The starting design is a 71-residue minibinder that lies against a germin-like protein from seed plants (Spermatophyta), meeting it with two helices and several loop residues. All structures and binding outcomes described here come from computation, with no experimental measurement behind them.

Target sequence: MWNKLILLNVVALTFNYIALAYEPSPLQDFCVADPNSSVKVNGVTCKNPMQVQAEDFFFSGLHLRGNTSNQLGSKVTPVFATQLPGLNTLGISMVRIDYAPWGLNPPHTHPRATEILTVLEGTLQVGFVTSNPDNRFITKVLQKGDVFVFPVGLVHFQRNVGNGNAVLLLLH

Starting binder sequence: EDFEFYPAGPGGKEKAAQAMVVLAKVDPELAKSIIKALKYYLKKMEESGSDKRPYGMTKEELKELIKKLEQ

Here is the predicted structure of the unmutated complex.
């Protein structure tokens, strides 16, 4: 009788511990993008999790120059879920931007993301405009290895102000 | 992809336009570069018949902004 009561209490405590440890609040670890899959996580199409491999989290070629022969004098090389399927649902992305002399990434906003950048090559003017009513223009000329932040929702730009090519890496 | 993938949220179109006016007033070379870019986007919209809207703007809204920046 005593040993059965101890065993029953151990089993009950173990079951309660497993139930408490399995809280339904955590999201899945990932949802690898797969346009051909019928599996969905949070309304997006995911690769079968049992078929996910290291390659689904890998991208190479970000060292390659973009072709800046265009009217803006700039080229974005994206690393989004379309290039790196494992990024899907993770809420981050990365770009390389190449600039010819006087090349421009025109003013724009990303309403949901703070952006951080570092200059890999050359000299770039960067800046943003603060919200109404102040509308302050905040700008800096950056060199290789400098870091700058664009606060979420603010209109910002980058421009090559040097005599040679410029390159930045930007994370969202 | 850059500007065509960032649709204007509530007030985002007006915010972008106001910020460009501020930038153009304080830096004339930046103003020229912005105008050049906006004219390029307008040209692409007219040639392609694309439904994409730079900064959430129609062709008419983009023309009006360019005119305002050229003042």

In the binder's first helix, Ala19, Met20, Val22, Leu23 and Val26 cover a hydrophobic surface formed by target Pro107, Val129, Phe137, Val155 and Phe157. Binder Asp27, in the connecting loop, forms a salt bridge with target Arg159. The second helix runs from target Phe157 past Leu104 to Leu72, while binder Tyr6 and Tyr55 reach from loops to target His108 and Pro107, respectively. This design is the initial running best.

The first mutant changes Ser33 to Phe and Tyr40 to His in the second helix, where the serine touches target Leu104 and the tyrosine lies against Gln71 and Leu72. The pair is predicted to be deleterious. The mutant cannot be placed reliably on the target, so crowding by the much larger Phe33 is only a possible explanation.

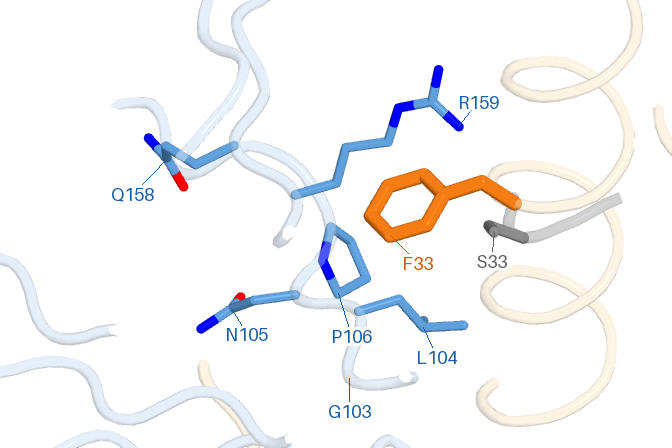
Ser33 to Phe near target Leu104, Pro106 and Arg159, with the old side chain in gray, the new one in orange and target residues in blue. These views use one predicted model apiece and draw its polar contacts as dashes; the text goes by what most predictions agree on, which may be fewer bonds.

Tyr6 to Val and Asp27 to Arg alter two loop residues, which contact target His108 and Arg159, respectively. This mutant is inferior by the score. Its binding geometry is uncertain, but it gives up an aromatic ring and would put a positive charge beside a target arginine, and either could be costly.

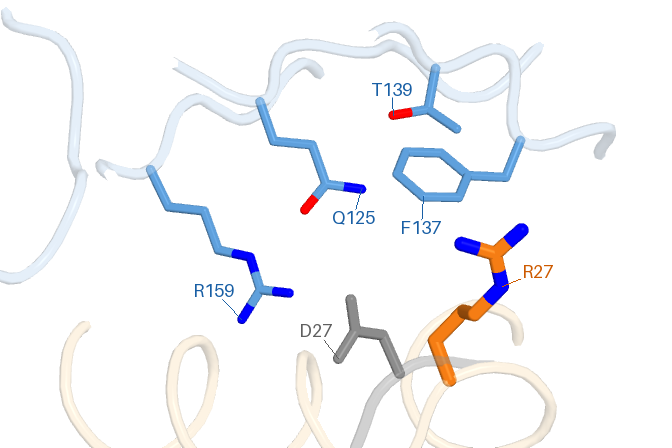
Asp27 to Arg, with target Gln125, Phe137 and Arg159.

Val26 to Tyr replaces a first-helix contact with target Phe137, and Tyr55 to Asn replaces a loop residue that rests on target Pro107 and hydrogen-bonds to its backbone. Together they are predicted to be harmful. No dependable model of the complex emerges, although asparagine is plausibly too short to do the work of Tyr55.

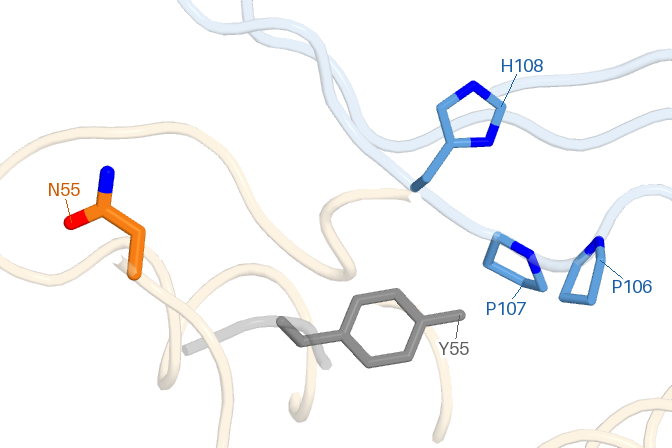
Tyr55 to Asn, overlaid on the earlier design's pose, beside target Pro106, Pro107 and His108.

In the second helix, Glu29 to Tyr is combined with Ile34 to Phe. The glutamate grazes target Arg159, and the isoleucine sits against Pro107. The result is inferior to the running best by the score. Two added rings may be hard to accommodate, but the placement is too uncertain to show this.

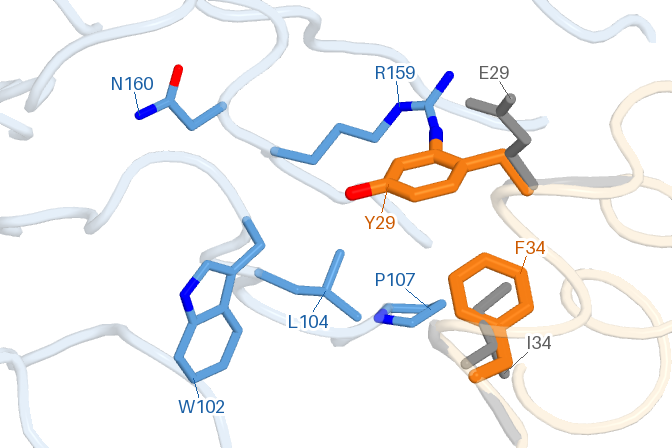
Ile34 to Phe and Glu29 to Tyr, with target Trp102, Leu104, Pro107 and Arg159.

The next mutant carries Leu30 to Val and Ser33 to Met, on the same helix. Leu30 leans on target Phe157 and Arg159, and Ser33 on Leu104. These mutations are predicted to be deleterious. The new contacts cannot be assigned with confidence; valine's shorter reach and weaker preference for helices are possible causes.

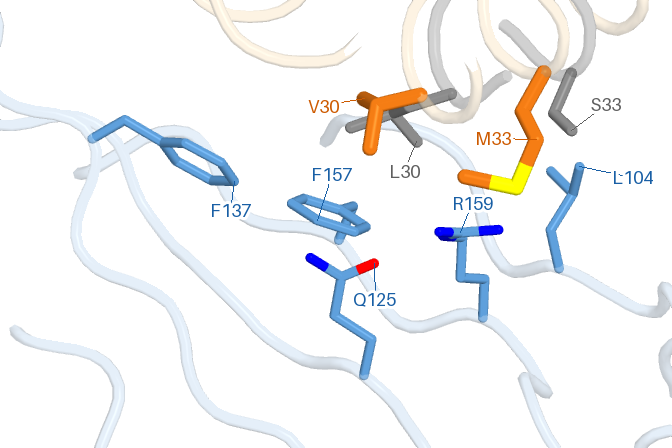
Leu30 to Val and Ser33 to Met, with target Leu104, Phe157 and Arg159.

Glu1 to Gln changes a terminal residue with no stable target contact, while Leu23 to Met changes one surrounded by target Pro107, Val129, Phe137 and Phe157. The mutant is far superior by the score and becomes the running best. Met23 keeps the same neighbors, and Gln1 remains unengaged. Nearby, binder Leu30 gains contact with target Phe137, and binder Asp27 exchanges its salt bridge for a hydrogen bond to target Gln125. Flexible, unbranched methionine may fit this hydrophobic surface better, although its effect is not separated from that of Gln1.

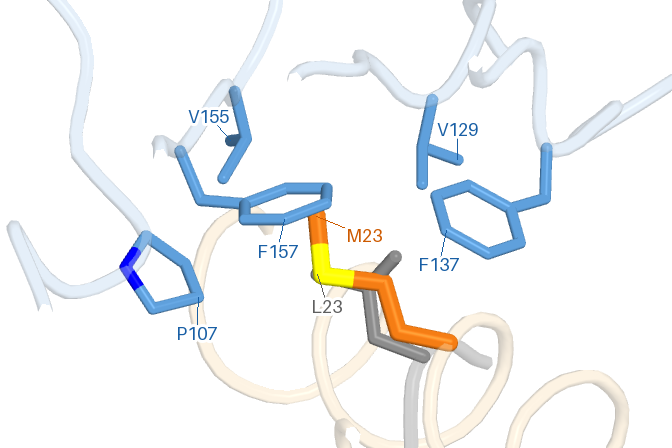
Leu23 to Met among target Pro107, Val129, Phe137 and Phe157.

On this background, Gly12 to Glu and Ala16 to Ile enlarge two residues of the first helix. The glycine has no consistent partner, and the alanine only brushes target Val155. The pair is predicted to be beneficial, and both mutations are carried forward. Each new side chain reaches target Thr109, while binder Tyr6 adds contact with target Pro106 and binder Tyr55 with target His108. The gain may reflect fuller coverage of this target loop, or a steadier helix once glycine is replaced.

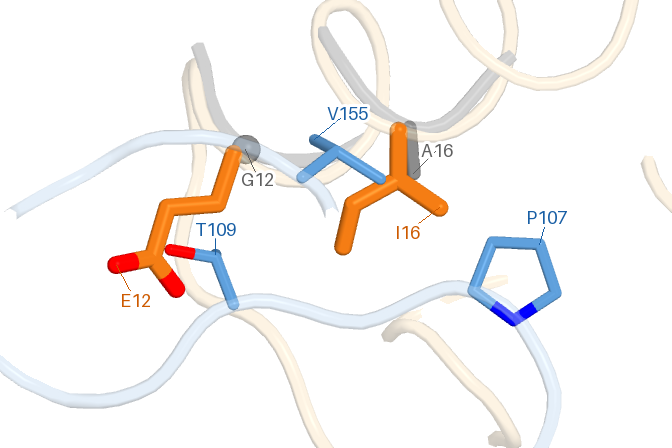
Ala16 to Ile and Gly12 to Glu, with target Pro107, Thr109 and Val155.

Lys15 to Phe is then paired with Ile16 to Met. The lysine hydrogen-bonds to the backbone of target Gly153 and lies along Val155, and the isoleucine touches Thr109. The combination is predicted to be harmful. Phe15 only skims Val155, Met16 turns toward target Pro107, His108 and Val155, and binder Glu12 and Tyr55 lose packing contacts. Phenylalanine's inability to make the lysine's hydrogen bond probably contributes.

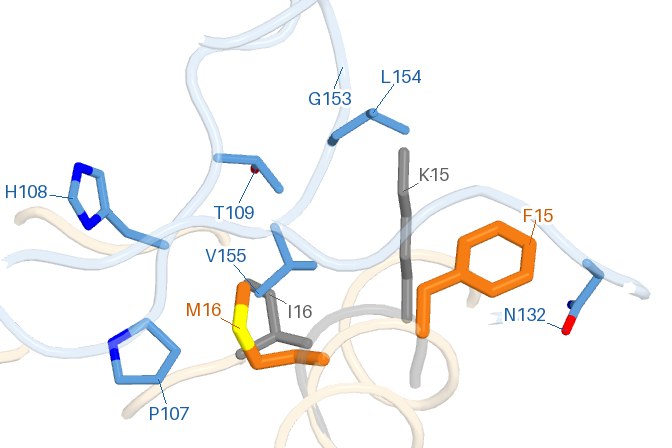
Ile16 to Met and Lys15 to Phe, with target Pro107, Thr109, Gly153 and Val155.

Another mutant combines Tyr6 to Phe with Gln18 to Pro. In the running best, Tyr6 hydrogen-bonds to target Asn105 and touches Pro106 and His108, while Gln18 hydrogen-bonds to target Asn132. By the score, the mutant is inferior. Both hydrogen bonds disappear, as do the contacts of binder Glu12 and Ile16 with target Thr109. Proline may distort the first helix in addition to removing a polar contact.

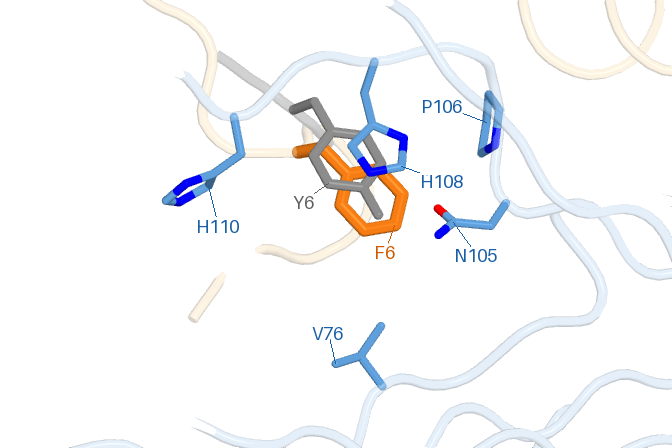
Tyr6 to Phe, with target Asn105, Pro106 and His108.

Asp27 to Asn and Leu30 to Pro lie around the start of the second helix, where the aspartate bonds to target Gln125 and the leucine covers Phe137 and Phe157. They are predicted to be strongly deleterious. Asn27 makes only glancing contacts, and Pro30 touches Phe157 and Arg159 but leaves Phe137. Losing a hydrogen bond and hydrophobic cover together is a likely cause.

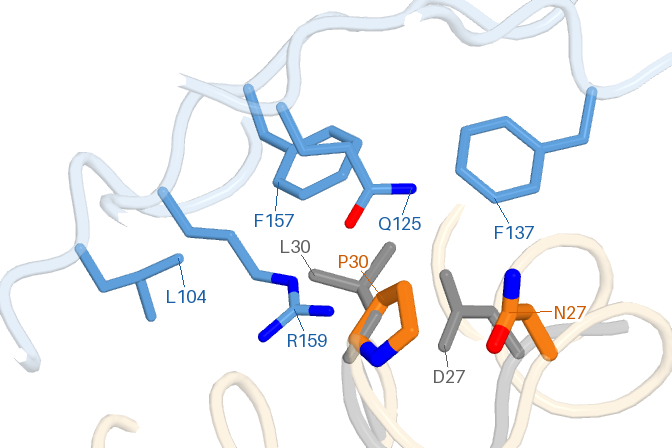
Leu30 to Pro and Asp27 to Asn, with target Gln125, Phe137, Phe157 and Arg159.

A related mutant joins Asp27 to Asn with Leu30 to Asn, replacing the same partners of target Gln125, Phe137 and Phe157. It is far inferior by the score. Asn30 hydrogen-bonds to target Gln125 and Arg159 and still touches Phe157, but no longer Phe137, while Asn27 hardly engages. New polar bonds apparently do not compensate for the original aspartate and leucine.

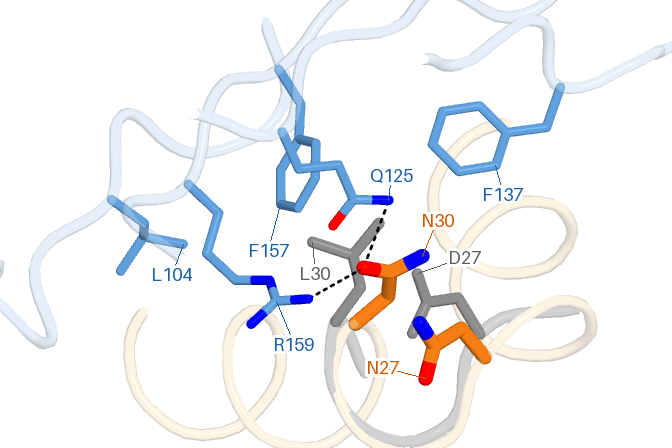
Leu30 to Asn and Asp27 to Asn, with target Gln125, Phe137, Phe157 and Arg159.

Glu12 to Tyr and Leu30 to Phe put aromatic rings at positions that touch target Thr109 and the Phe137 and Phe157 pair, respectively. The change is predicted to be very harmful. Tyr12 keeps its partner, and Phe30 adds target Leu104 and Arg159, but binder Tyr6 loses its hydrogen bond and its contacts with target Pro106 and His108. The extra bulk may alter how the binder sits, at the expense of that loop.

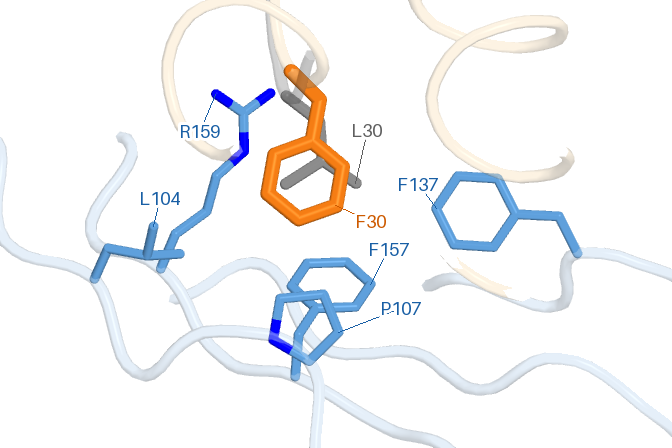
Leu30 to Phe, with target Leu104, Phe137, Phe157 and Arg159.

Met23 to Val shortens the residue that spans target Pro107, Val129, Phe137 and Phe157, and Ser33 to Val alters the neighbor of target Leu104. The score places this mutant as far inferior to the running best. Val23 reaches only Phe137, whereas Val33 retains Leu104. An underfilled hydrophobic center is therefore the more likely explanation.

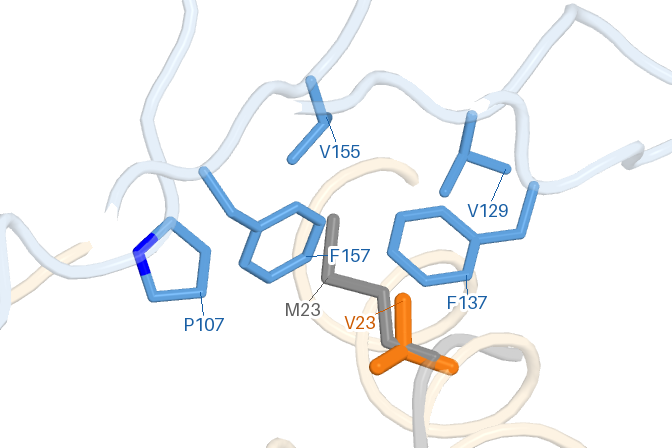
Met23 to Val among target Pro107, Val129, Phe137 and Phe157.

Ile16 to Met and Ile34 to Arg replace one isoleucine in each helix, the first against target Thr109 and the second against Pro107. The pair is predicted to be highly deleterious. The binder shifts, bringing Met16 to target Val155 and Arg34 to Phe157, and binder Tyr6 loses its hydrogen bond. A long, charged side chain probably suits the nonpolar surface around Pro107 poorly, though Met16 may share responsibility.

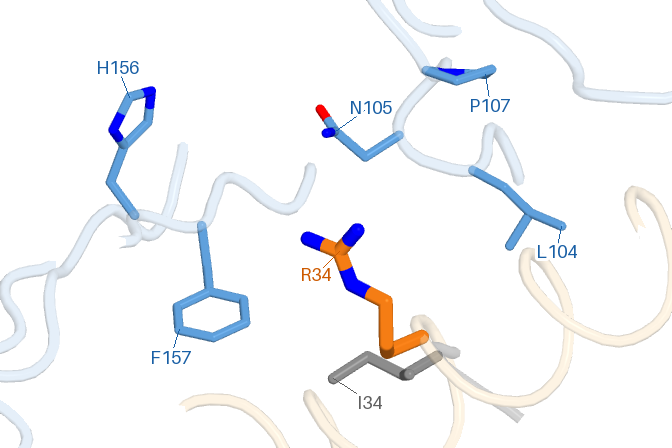
Ile34 to Arg, with target Leu104, Pro107 and Phe157.

Tyr6 to Phe returns, now with Glu29 to Ser. The tyrosine bonds to target Asn105, and the glutamate makes marginal contact with Arg159. This combination is predicted to be neutral and is not carried forward. Phe6 loses the hydrogen bond but stays against target Pro106 and His108, while binder Ser29 and Ser33 form hydrogen bonds to Arg159. Either the tyrosine hydroxyl matters little, which would implicate Pro18 in the earlier mutant, or the new bonds offset its loss.

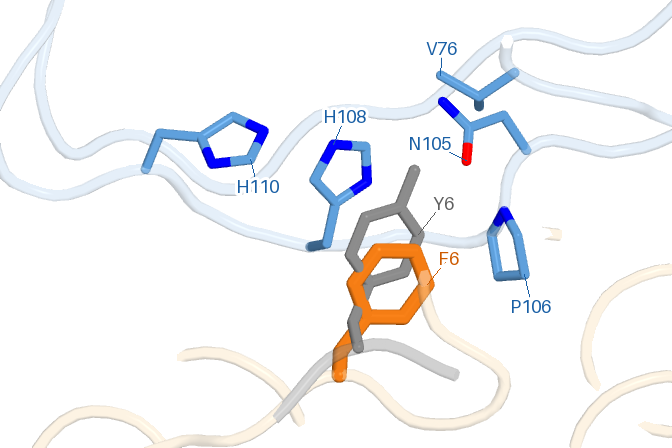
Tyr6 to Phe beside target Asn105, Pro106, His108 and His110.

Glu4 to Asp shortens a loop residue that just reaches target Lys75, and Tyr41 to Lys replaces a second-helix ring resting on target Leu72. The mutations are predicted to be harmful. Neither new residue holds a stable contact, and binder Tyr40 also leaves Leu72. The loss of aromatic cover over this leucine is a plausible cause.

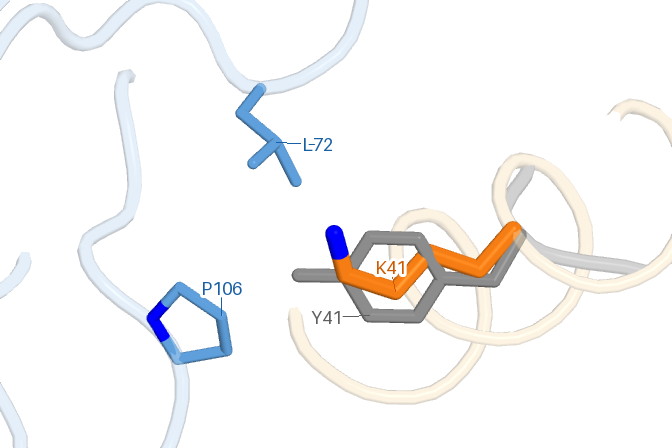
Tyr41 to Lys, with target Leu72 and Pro106.

The best design overall carries Glu1 to Gln, Gly12 to Glu, Ala16 to Ile and Leu23 to Met. It is far superior to the starting design by the score, and its interface is predicted with confidence.

Final binder sequence: QDFEFYPAGPGEKEKIAQAMVVMAKVDPELAKSIIKALKYYLKKMEESGSDKRPYGMTKEELKELIKKLEQ

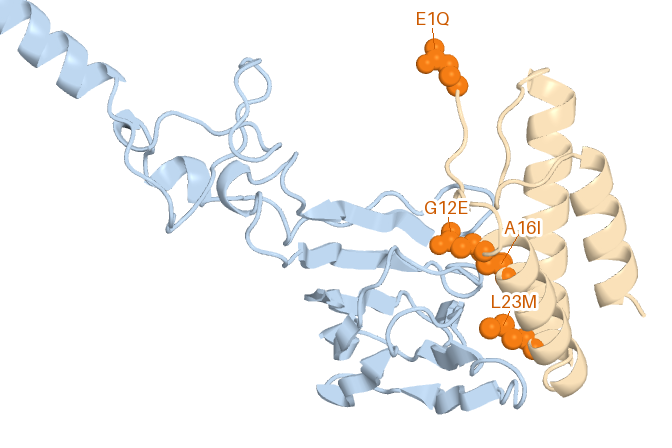
The final complex, with the target in pale blue, the binder in pale orange and side chains that differ from the start as orange spheres.

The predictions favor a binder that fills the hydrophobic surface of target Pro107, Val129, Phe137 and Phe157 with nonpolar side chains of matched size: methionine at binder position 23, leucine at 30 and isoleucine at 34. They also favor extending the first helix's contacts to target Thr109 through Glu12 and Ile16. Around this center, the preferred binder keeps aromatic rings at 6 and 55 against the target's Pro106 to His108 loop, and at 40 and 41 over target Leu72. It retains a small serine at 33 and hydrogen bonds from Lys15, Gln18 and Asp27.

Because every mutant carries two mutations, these single-position preferences remain inferences. With that limit, the predictions disfavor a short side chain at 23, a smaller, polar or aromatic replacement at 30, charge or added bulk at 34, proline at the helical positions tried, and removal of the peripheral aromatic rings. Added contacts at one position are a poor guide when the same mutant loses established ones elsewhere.